Variants of an antibody Fv against ClpS

The target is the ATP-dependent Clp protease adapter protein ClpS from Paraburkholderia phymatum: MAIIPDKQDNTVLERQEQKLKPPAMFKVVLLNDDFTPMEFVVMIVQEYFNKDRETATQIMLKVHREGRGVCGVYTRDIASTKVEQVVTHARQAGHPLQCVMEEA

The starting Fv, with its heavy (HC) and light (LC) chains each numbered sequentially: VH: EVQLVQSGAEVKKPGESLKISCKGSGYTFTYLWIGWVRQMPGKGLEWMGLISLEDSSTEYSPSFQGQVTISADKSITTAYLQWSSLKASDTAMYYCARVNPRYYYGLLSWGQGTLVTVSS VL: DIVMTQTPLSSPVTLGQPASISCRSSQSLVDFGVLNMLSWLQQRPGQPPRLLIYEASNRASGVPDRFSGSGAGTDFTLKISRVEAEDVGVYYCMQTLQFPLTFGGGTKVEIK

Here is the predicted structure of the unmutated complex.
């Protein structure tokens, strides 16, 4: 079917439609491994995800016990930045900690 | 899975030097921590110390500090335990084990052991 | 250093009957408020030790469910619900909270 109204009055309507759609959100997830110290994971969660130590410890314990833990939910660009920051810091500290993002 | 293969049994005299080896194979050798455990004949287990293959840093049990040297050759994924001057009291079975810093500093994989006999 | 005290020294057991081994530490083994950093090792005659239980109660891969660990803080127990011939050997507790790692003195399980 032809969408005739979109071409004629599209500038304001397109911006309103974009504002009405929530952006895609992404979970940032830490994965368990056999090498990264538990205290390092707690520190990472505190530093990059703004969690207090009690909450960061619970996220670390979930990673330890269940294999993965969600650290936060962000827009695509923020989630991607968080993943890169975490991985970079882990590698500089000599740890293979894996961090991924998934659409929420 | 990391497998640990140790060098063969040794028969030595007091005063001689000795270097025994523990070679790792398998997954991510760069992150290996290798610990050494002594078991004197008919006795229990004693922690000697460890080495990180990543940066060659060591930790020694106070009982063994200055008595042995723990070292590594990262290029061949091998840890070493070394005496400059053996004593008869060094007669024991020596195990290496993979130390897991993530989960408990547990001893997940054990080498087969190296029997060292020191006698006149 | 954390001192680990293990009892009994010897546990002769009739085949098919339970065995129970106690381990006490000179200080708490709790980490992160909830983890008990205590392992149990089995050493069969003529073999290297093998990990049975980690974090006080979790069985390592391939360990039969007749082995169970319990306890917290400073007081821990390994139980074998029905001892089999292959369970003969020496059992060690080991604290994994801090270096140097330290072991209990061992408990010899044997069939009487």

All structures and binding outcomes here are computed predictions, not laboratory measurements.

Mutant 1. HC Y27 rests on target F35, and HC Y31 on target F35, G94, H95 and P96. LC F32 meets target M38, T57 and M60, and LC V34 meets target L61. What does HC Y27F + HC Y31W + LC F32T + LC V34Y do?

Prediction: Predicted affinity falls sharply, and the starting design remains the running best. The Fv cannot be placed reliably. Losing the LC F32 ring from a largely nonpolar patch may contribute, but no swap can be singled out.

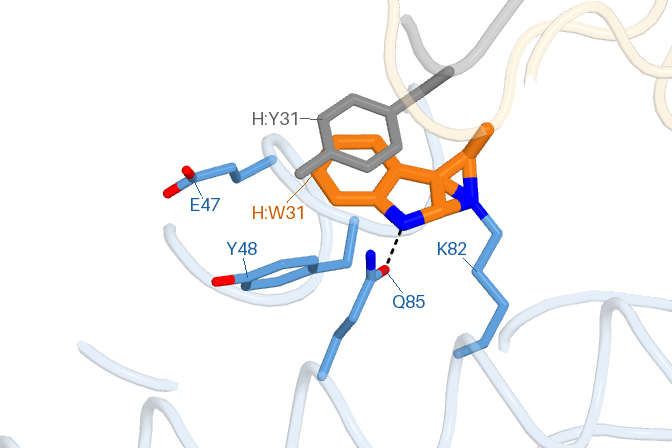
HC Y31W near target E47, Y48, K82 and Q85, with the old binder laid onto the new pose, the old side chain gray, the new one orange and target residues blue. Only one of the repeated predictions is pictured each time, with dashes for its possible hydrogen bonds; only those that persist from model to model count as bonds in the text.

Mutant 2. The HC Y31 ring spans target F35 and the G94 to P96 loop. How does the smaller, polar side chain of HC Y31Q fare?

Prediction: It is about level by the score and is not kept. Glutamine lies against target H95 and hydrogen bonds to it and to the A93 backbone. HC V2, Y27 and F29 pick up target F35, P96 and G94 respectively, which may compensate for the missing ring.

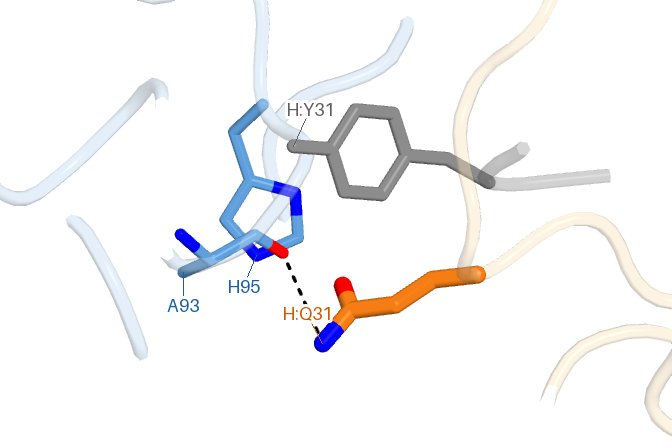
HC Y31Q with target A93 and H95, the old binder superimposed on the new pose.

Mutant 3. What if HC Y31F removes only the hydroxyl from the ring that covers target F35, G94, H95 and P96?

Prediction: Predicted affinity hardly moves, so tyrosine stays. Phenylalanine keeps the same partners, while HC R102 gains contact with target D33 and P37 and a salt bridge to D34. The hydroxyl appears dispensable.

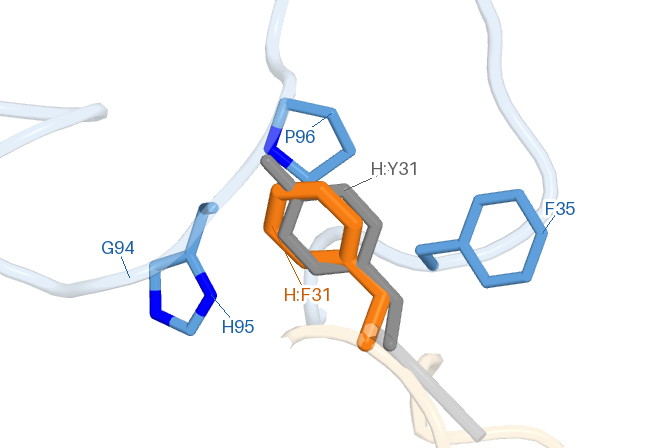
HC Y31F with target F35, G94, H95 and P96.

Mutant 4. LC L35 sits among target M38, L61 and H64. What follows from shortening it by one carbon with LC L35V?

Prediction: The swap is predicted to diminish binding greatly and is dropped. No dependable pose emerges. Valine is shorter and branches closer to the backbone, so it probably cannot fill the space that leucine reaches between these helical residues.

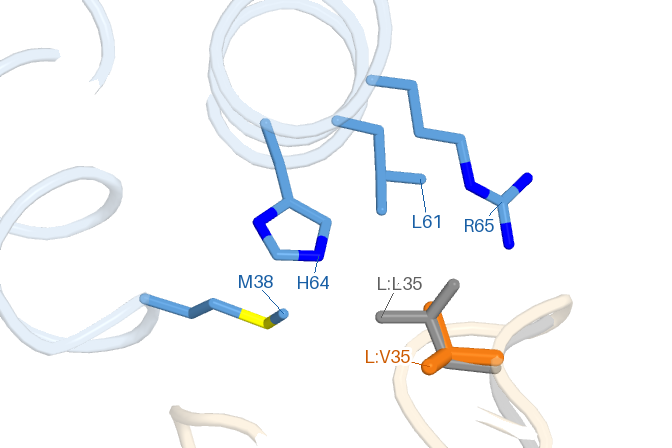
LC L35V with target M38, L61, H64 and R65.

Mutant 5. HC T28 and Y31 share target F35, while HC P101 and R102 only graze target P37 and M38 respectively. How does HC T28M + HC Y31I + HC P101W + HC R102F compare?

Prediction: It is far inferior by the score, with no trustworthy pose, and is set aside. Adjacent new aromatic rings may crowd CDR-H3, and removing proline may alter its shape, though the CDR-H1 swaps could also be responsible.

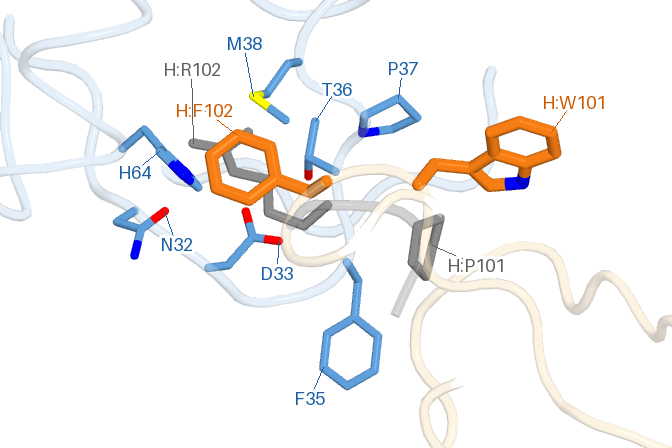
HC R102F + HC P101W with target N32, D33, F35, T36, P37, M38 and H64.

Mutant 6. HC Y27 and Y31 lean on target F35, HC E54 has no steady partner, and LC E55 hydrogen bonds to target H64. What comes of HC Y27D + HC Y31L + HC E54Q + LC E55N?

Prediction: Predicted affinity falls steeply, leaving the running best unchanged. The new contacts are uncertain. Stripping aromatic rings from around target F35 and shortening the partner of target H64 are both plausible costs.

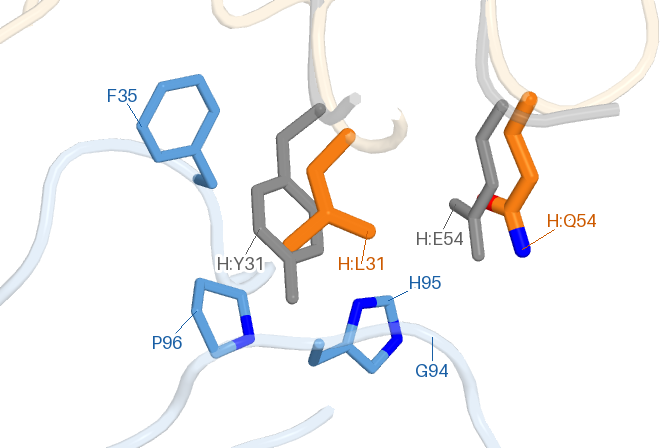
HC Y31L + HC E54Q with target F35, G94, H95 and P96.

Mutant 7. HC Y31K puts a flexible, charged chain where tyrosine covers target F35, G94, H95 and P96. What is the effect?

Prediction: Binding is predicted to stay much the same, and the swap is not adopted. Lysine only brushes target G94. The pose shifts, and HC R102 reaches target D33 and M38 and hydrogen bonds to H64, perhaps offsetting the lost packing.

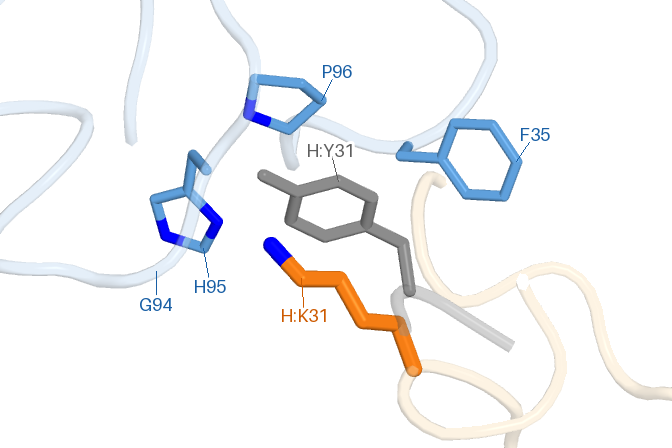
HC Y31K with target F35, G94, H95 and P96.

Mutant 8. HC Y31 covers the target F35 patch, HC R102 skims target M38, and LC L35 and E55 both meet target H64. Where does HC Y31G + HC R102M + LC L35W + LC E55N rank?

Prediction: By the score it is far inferior, and it is discarded. The complex has no reliable arrangement. Tryptophan might be too bulky at LC 35, where valine seemed too short, but the accompanying swaps leave that open.

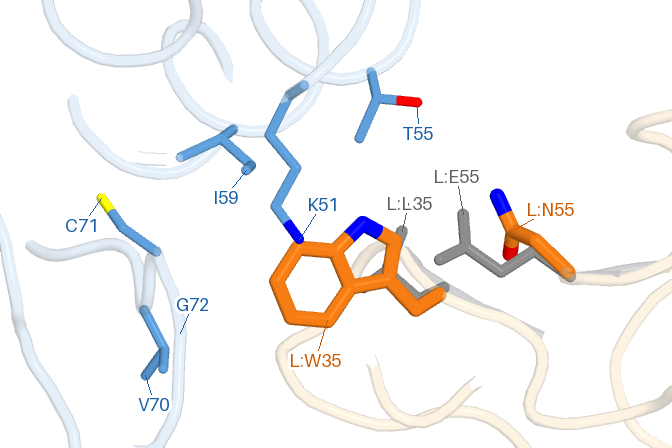
LC L35W + LC E55N near target K51, T55, I59, V70, C71 and G72, the old binder superimposed on the new pose.

Mutant 9. HC T28 touches target F35, HC Y104 grazes target H64, LC F32 lies on target M38, T57 and M60, and LC A60 has no steady partner. What about HC T28N + HC Y104G + LC F32Y + LC A60F?

Prediction: Predicted affinity holds roughly steady, and nothing is carried forward. HC N28 keeps target F35, and HC G104 brushes target M38. LC Y32 retains the ring's packing and adds hydrogen bonds to target E39. HC R98 gains a salt bridge to target D34, and HC R102 meets target P37. The new polar bonds may only repay the cost of displacing water.

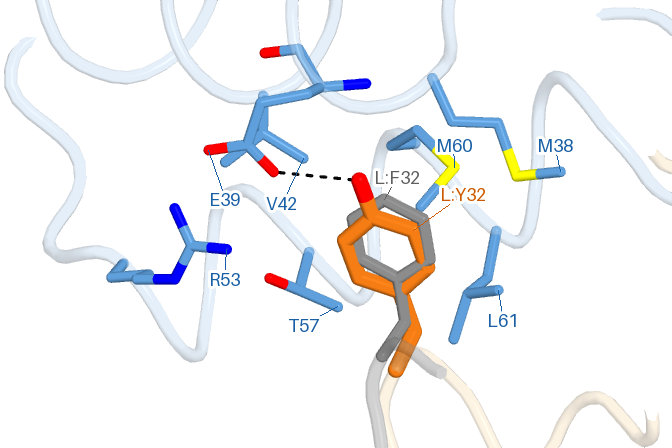
LC F32Y with target M38, E39, V42, R53, T57, M60 and L61.

Mutant 10. HC R102 skims target M38, and HC Y103 hydrogen bonds to target N32 while resting on D34 and H64. LC F32 covers the target M38 patch, and LC E55 bonds to target H64. What does HC R102K + HC Y103T + LC F32L + LC E55Q yield?

Prediction: The set is predicted to diminish binding severely and is rejected. Without a credible pose, the cause is unclear. Like some earlier mutants that fared poorly, it removes the ring at LC 32 and the charge at LC 55.

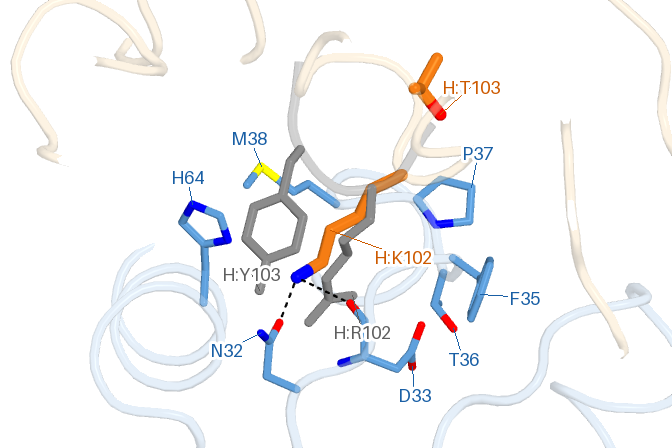
HC R102K + HC Y103T with target N32, D33, F35, T36, P37, M38 and H64.

Mutant 11. HC E54, in CDR-H2, makes no lasting contact with the target. What happens with HC E54W?

Prediction: Predicted affinity rises, and this becomes the running best. Tryptophan settles against target G94. Glycine leaves its backbone exposed, and a broad, flat ring can probably cover that surface better than a charged glutamate.

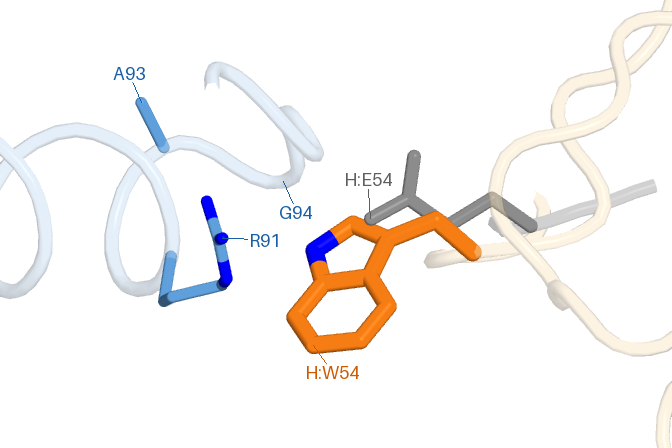
HC E54W with target R91, A93 and G94.

Mutant 12. HC N100 lightly touches target D34 and F35, and HC Y104 now grazes target M38. HC T30 and LC F99 lack steady partners. How does HC T30E + HC N100A + HC Y104G + LC F99L fare?

Prediction: It is far superior by the score and takes over as the running best. The new residues themselves do little: HC A100 brushes target D34, and HC G104 brushes target M38. However, target D34 gains a salt bridge from HC R98 and a backbone-to-backbone hydrogen bond with HC R102. Smaller side chains may let CDR-H3 settle closer, though no single swap can be credited.

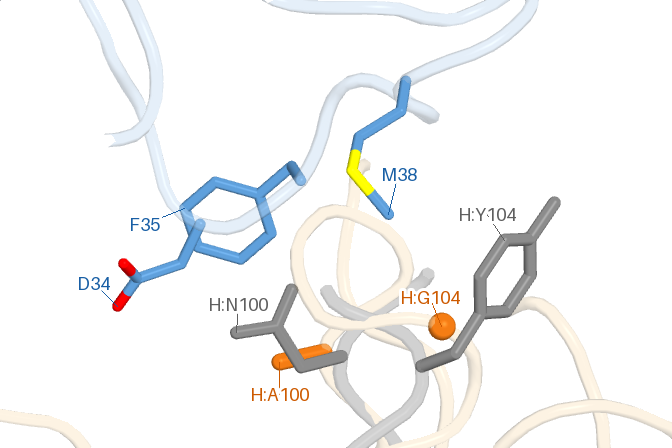
HC N100A + HC Y104G with target D34, F35 and M38.

Mutant 13. HC F29 has no steady partner, HC Y31 spans target F35 and G94 to P96, HC W54 covers target G94, and LC V34 meets target L61. What results from HC F29V + HC Y31W + HC W54Y + LC V34E?

Prediction: Predicted affinity falls, so the running best stands. HC W31 and Y54 hydrogen bond to the backbones of target G94 and R91 respectively, and LC E34 bonds to target Q58 and forms a salt bridge with R65. Yet HC R102 loses its backbone bond to target D34. That loss, or a less well supported CDR-H1 without HC F29, may outweigh the additions.

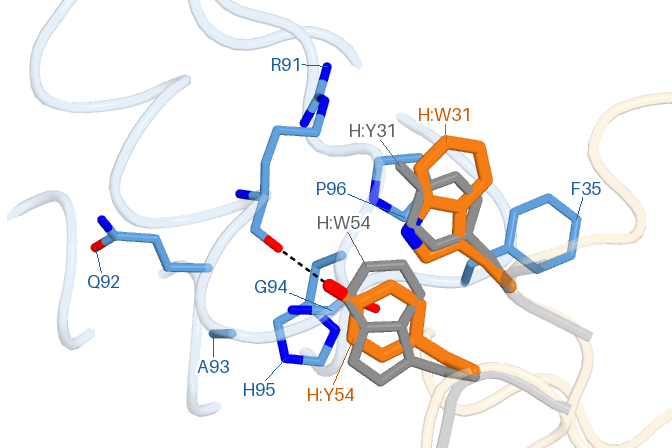
HC Y31W + HC W54Y with target F35 and R91 through P96.

Mutant 14. LC V34 rests on target L61. What does the extra carbon of LC V34I do?

Prediction: The score shows no real difference, and valine is retained. Isoleucine reaches target R65 as well as L61, and HC R102 gains packing with target T36. The added surface may be too exposed to matter.

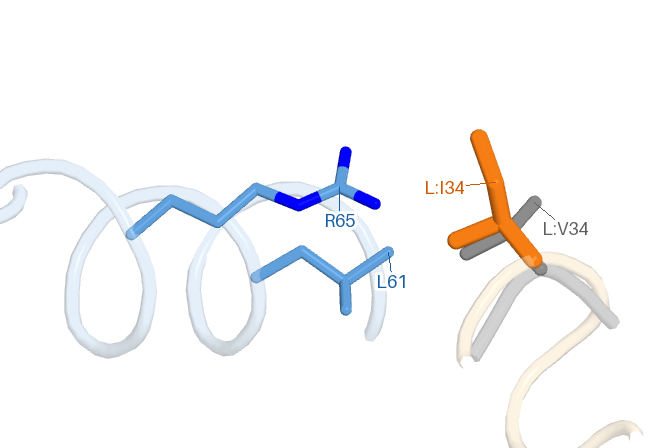
LC V34I with target L61 and R65.

Mutant 15. LC T96, in CDR-L3, has no steady target contact. What if LC T96V replaces its hydroxyl with a methyl group?

Prediction: Predicted affinity is essentially unchanged, and the swap is left out. Valine also finds no partner. Elsewhere, HC W54 adds contact with target Q92 and A93, and HC R102 trades a hydrogen bond to the target T36 backbone for packing, changes that seem to balance.

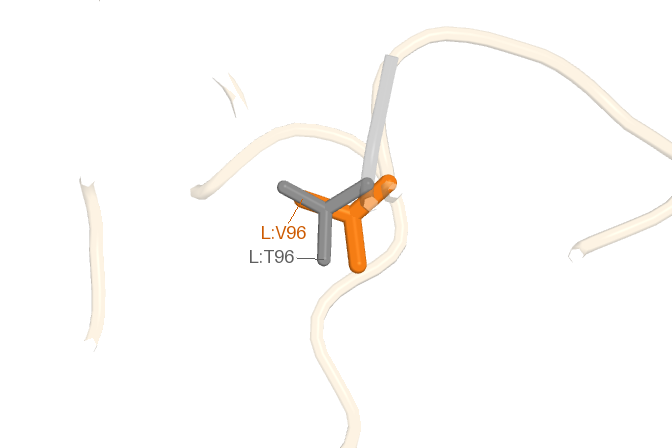
LC T96V, with no target residue near enough to be drawn.

Mutant 16. HC L108, at the end of CDR-H3, makes only glancing contact with target D34. How does HC L108V compare?

Prediction: It is predicted to boost binding slightly and becomes the running best. Valine has no lasting target contact, so the contacts do not explain this small gain.

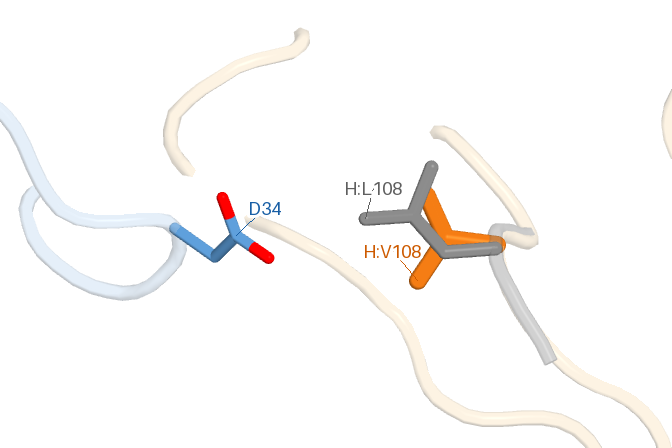
HC L108V with target D34.

Mutant 17. HC R98 forms a salt bridge with target D34. What is the effect of HC R98K, which keeps the positive charge?

Prediction: Lysine is inferior by the score, so arginine stays. The bridge survives and lysine also touches target F35, but HC R102 exchanges its salt bridge to target D33 for a hydrogen bond to that residue's backbone. Arginine's longer, forked side chain may position the loop better against the acidic pair.

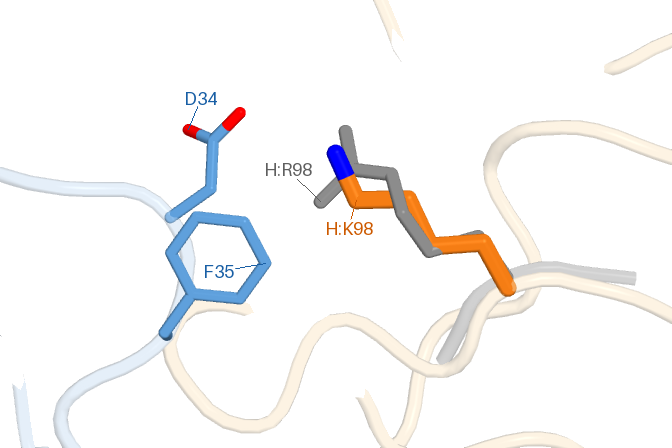
HC R98K with target D34 and F35.

Mutant 18. LC E55 lies against target H64 and hydrogen bonds to it. What follows from the nonpolar swap LC E55L?

Prediction: Predicted affinity falls a long way, and glutamate is kept. Leucine cannot form the bond and scarcely reaches target H64. HC R98 loses its salt bridge to target D34, bonding to the backbone instead, and HC Y31 and P101 lose target F35. The glutamate probably helps seat the wider interface, which may bear on mutants 6, 8 and 10.

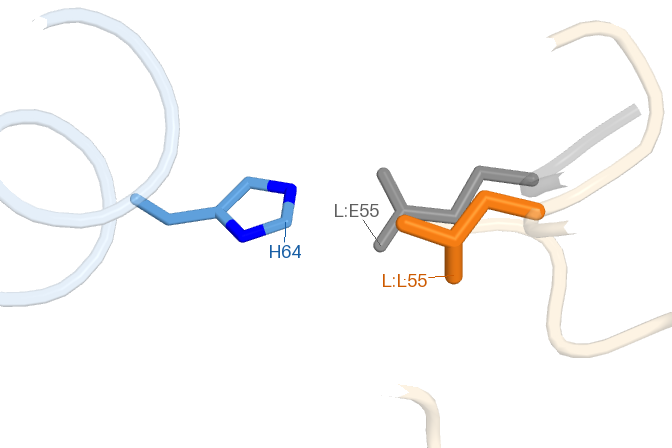
LC E55L with target H64.

Mutant 19. HC Y103 now rests on target D34 and H64. What happens when HC Y103N replaces its ring with a small amide?

Prediction: The two designs are about equal by the score, and tyrosine remains. Asparagine only skims target M38. HC Y31 loses target F35, and HC R102 loses its bond to target N32 and its packing on D33. In apparent compensation, HC F29 meets target F35, HC R102 forms a salt bridge with target D34, and LC F32 reaches target V42.

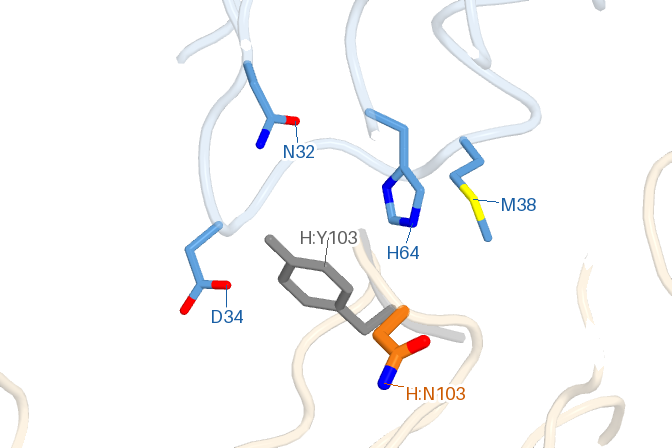
HC Y103N with target N32, D34, M38 and H64.

The best design overall is mutant 16, which carries HC T30E + HC E54W + HC N100A + HC Y104G + HC L108V + LC F99L. It is far superior to the start by the score, and its interface is predicted with confidence.

Its sequence is: VH: EVQLVQSGAEVKKPGESLKISCKGSGYTFEYLWIGWVRQMPGKGLEWMGLISLWDSSTEYSPSFQGQVTISADKSITTAYLQWSSLKASDTAMYYCARVAPRYGYGLVSWGQGTLVTVSS VL: DIVMTQTPLSSPVTLGQPASISCRSSQSLVDFGVLNMLSWLQQRPGQPPRLLIYEASNRASGVPDRFSGSGAGTDFTLKISRVEAEDVGVYYCMQTLQLPLTFGGGTKVEIK

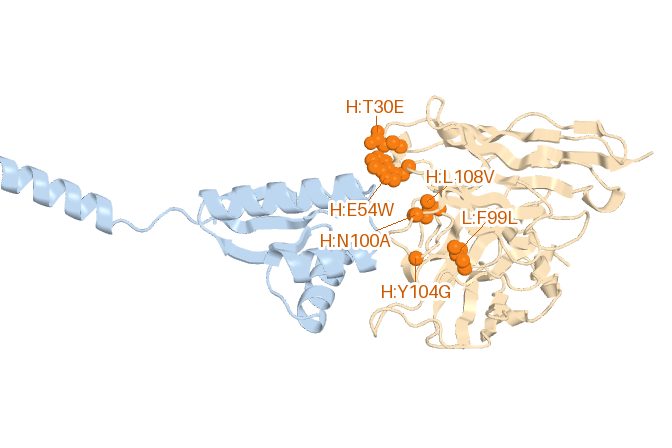
The whole final complex, with the target pale blue, the binder pale orange and side chains that differ from the start as orange spheres.

Against the target's helices, the predictions favor nonpolar packing beside a polar anchor. Leucine at LC 35 fits among target M38, L61 and H64, and glutamate at LC 55 hydrogen bonds to target H64. These positions have the strongest support from single swaps. An aromatic ring at LC 32 appears to suit target M38, T57 and M60, though it is never varied alone, and either valine or isoleucine serves at LC 34.

At the target's acidic loop, the predictions favor arginines at HC 98 and 102, paired with target D34 and D33, with HC P101 against target F35 and P37. Small residues at HC 100 and 104 accompany this arrangement, although their benefit is seen only in combination with other swaps. Tryptophan is preferred to glutamate at HC 54, over target G94. HC 31 and 103 tolerate the single swaps tried, apparently because other residues make up for lost contacts.

The predictions argue against shortening LC L35 to valine, making LC E55 nonpolar or treating lysine as equivalent to HC R98. They also suggest that extra contacts are worth little if the CDR-H3 bonds to target D33 and D34 are weakened in exchange.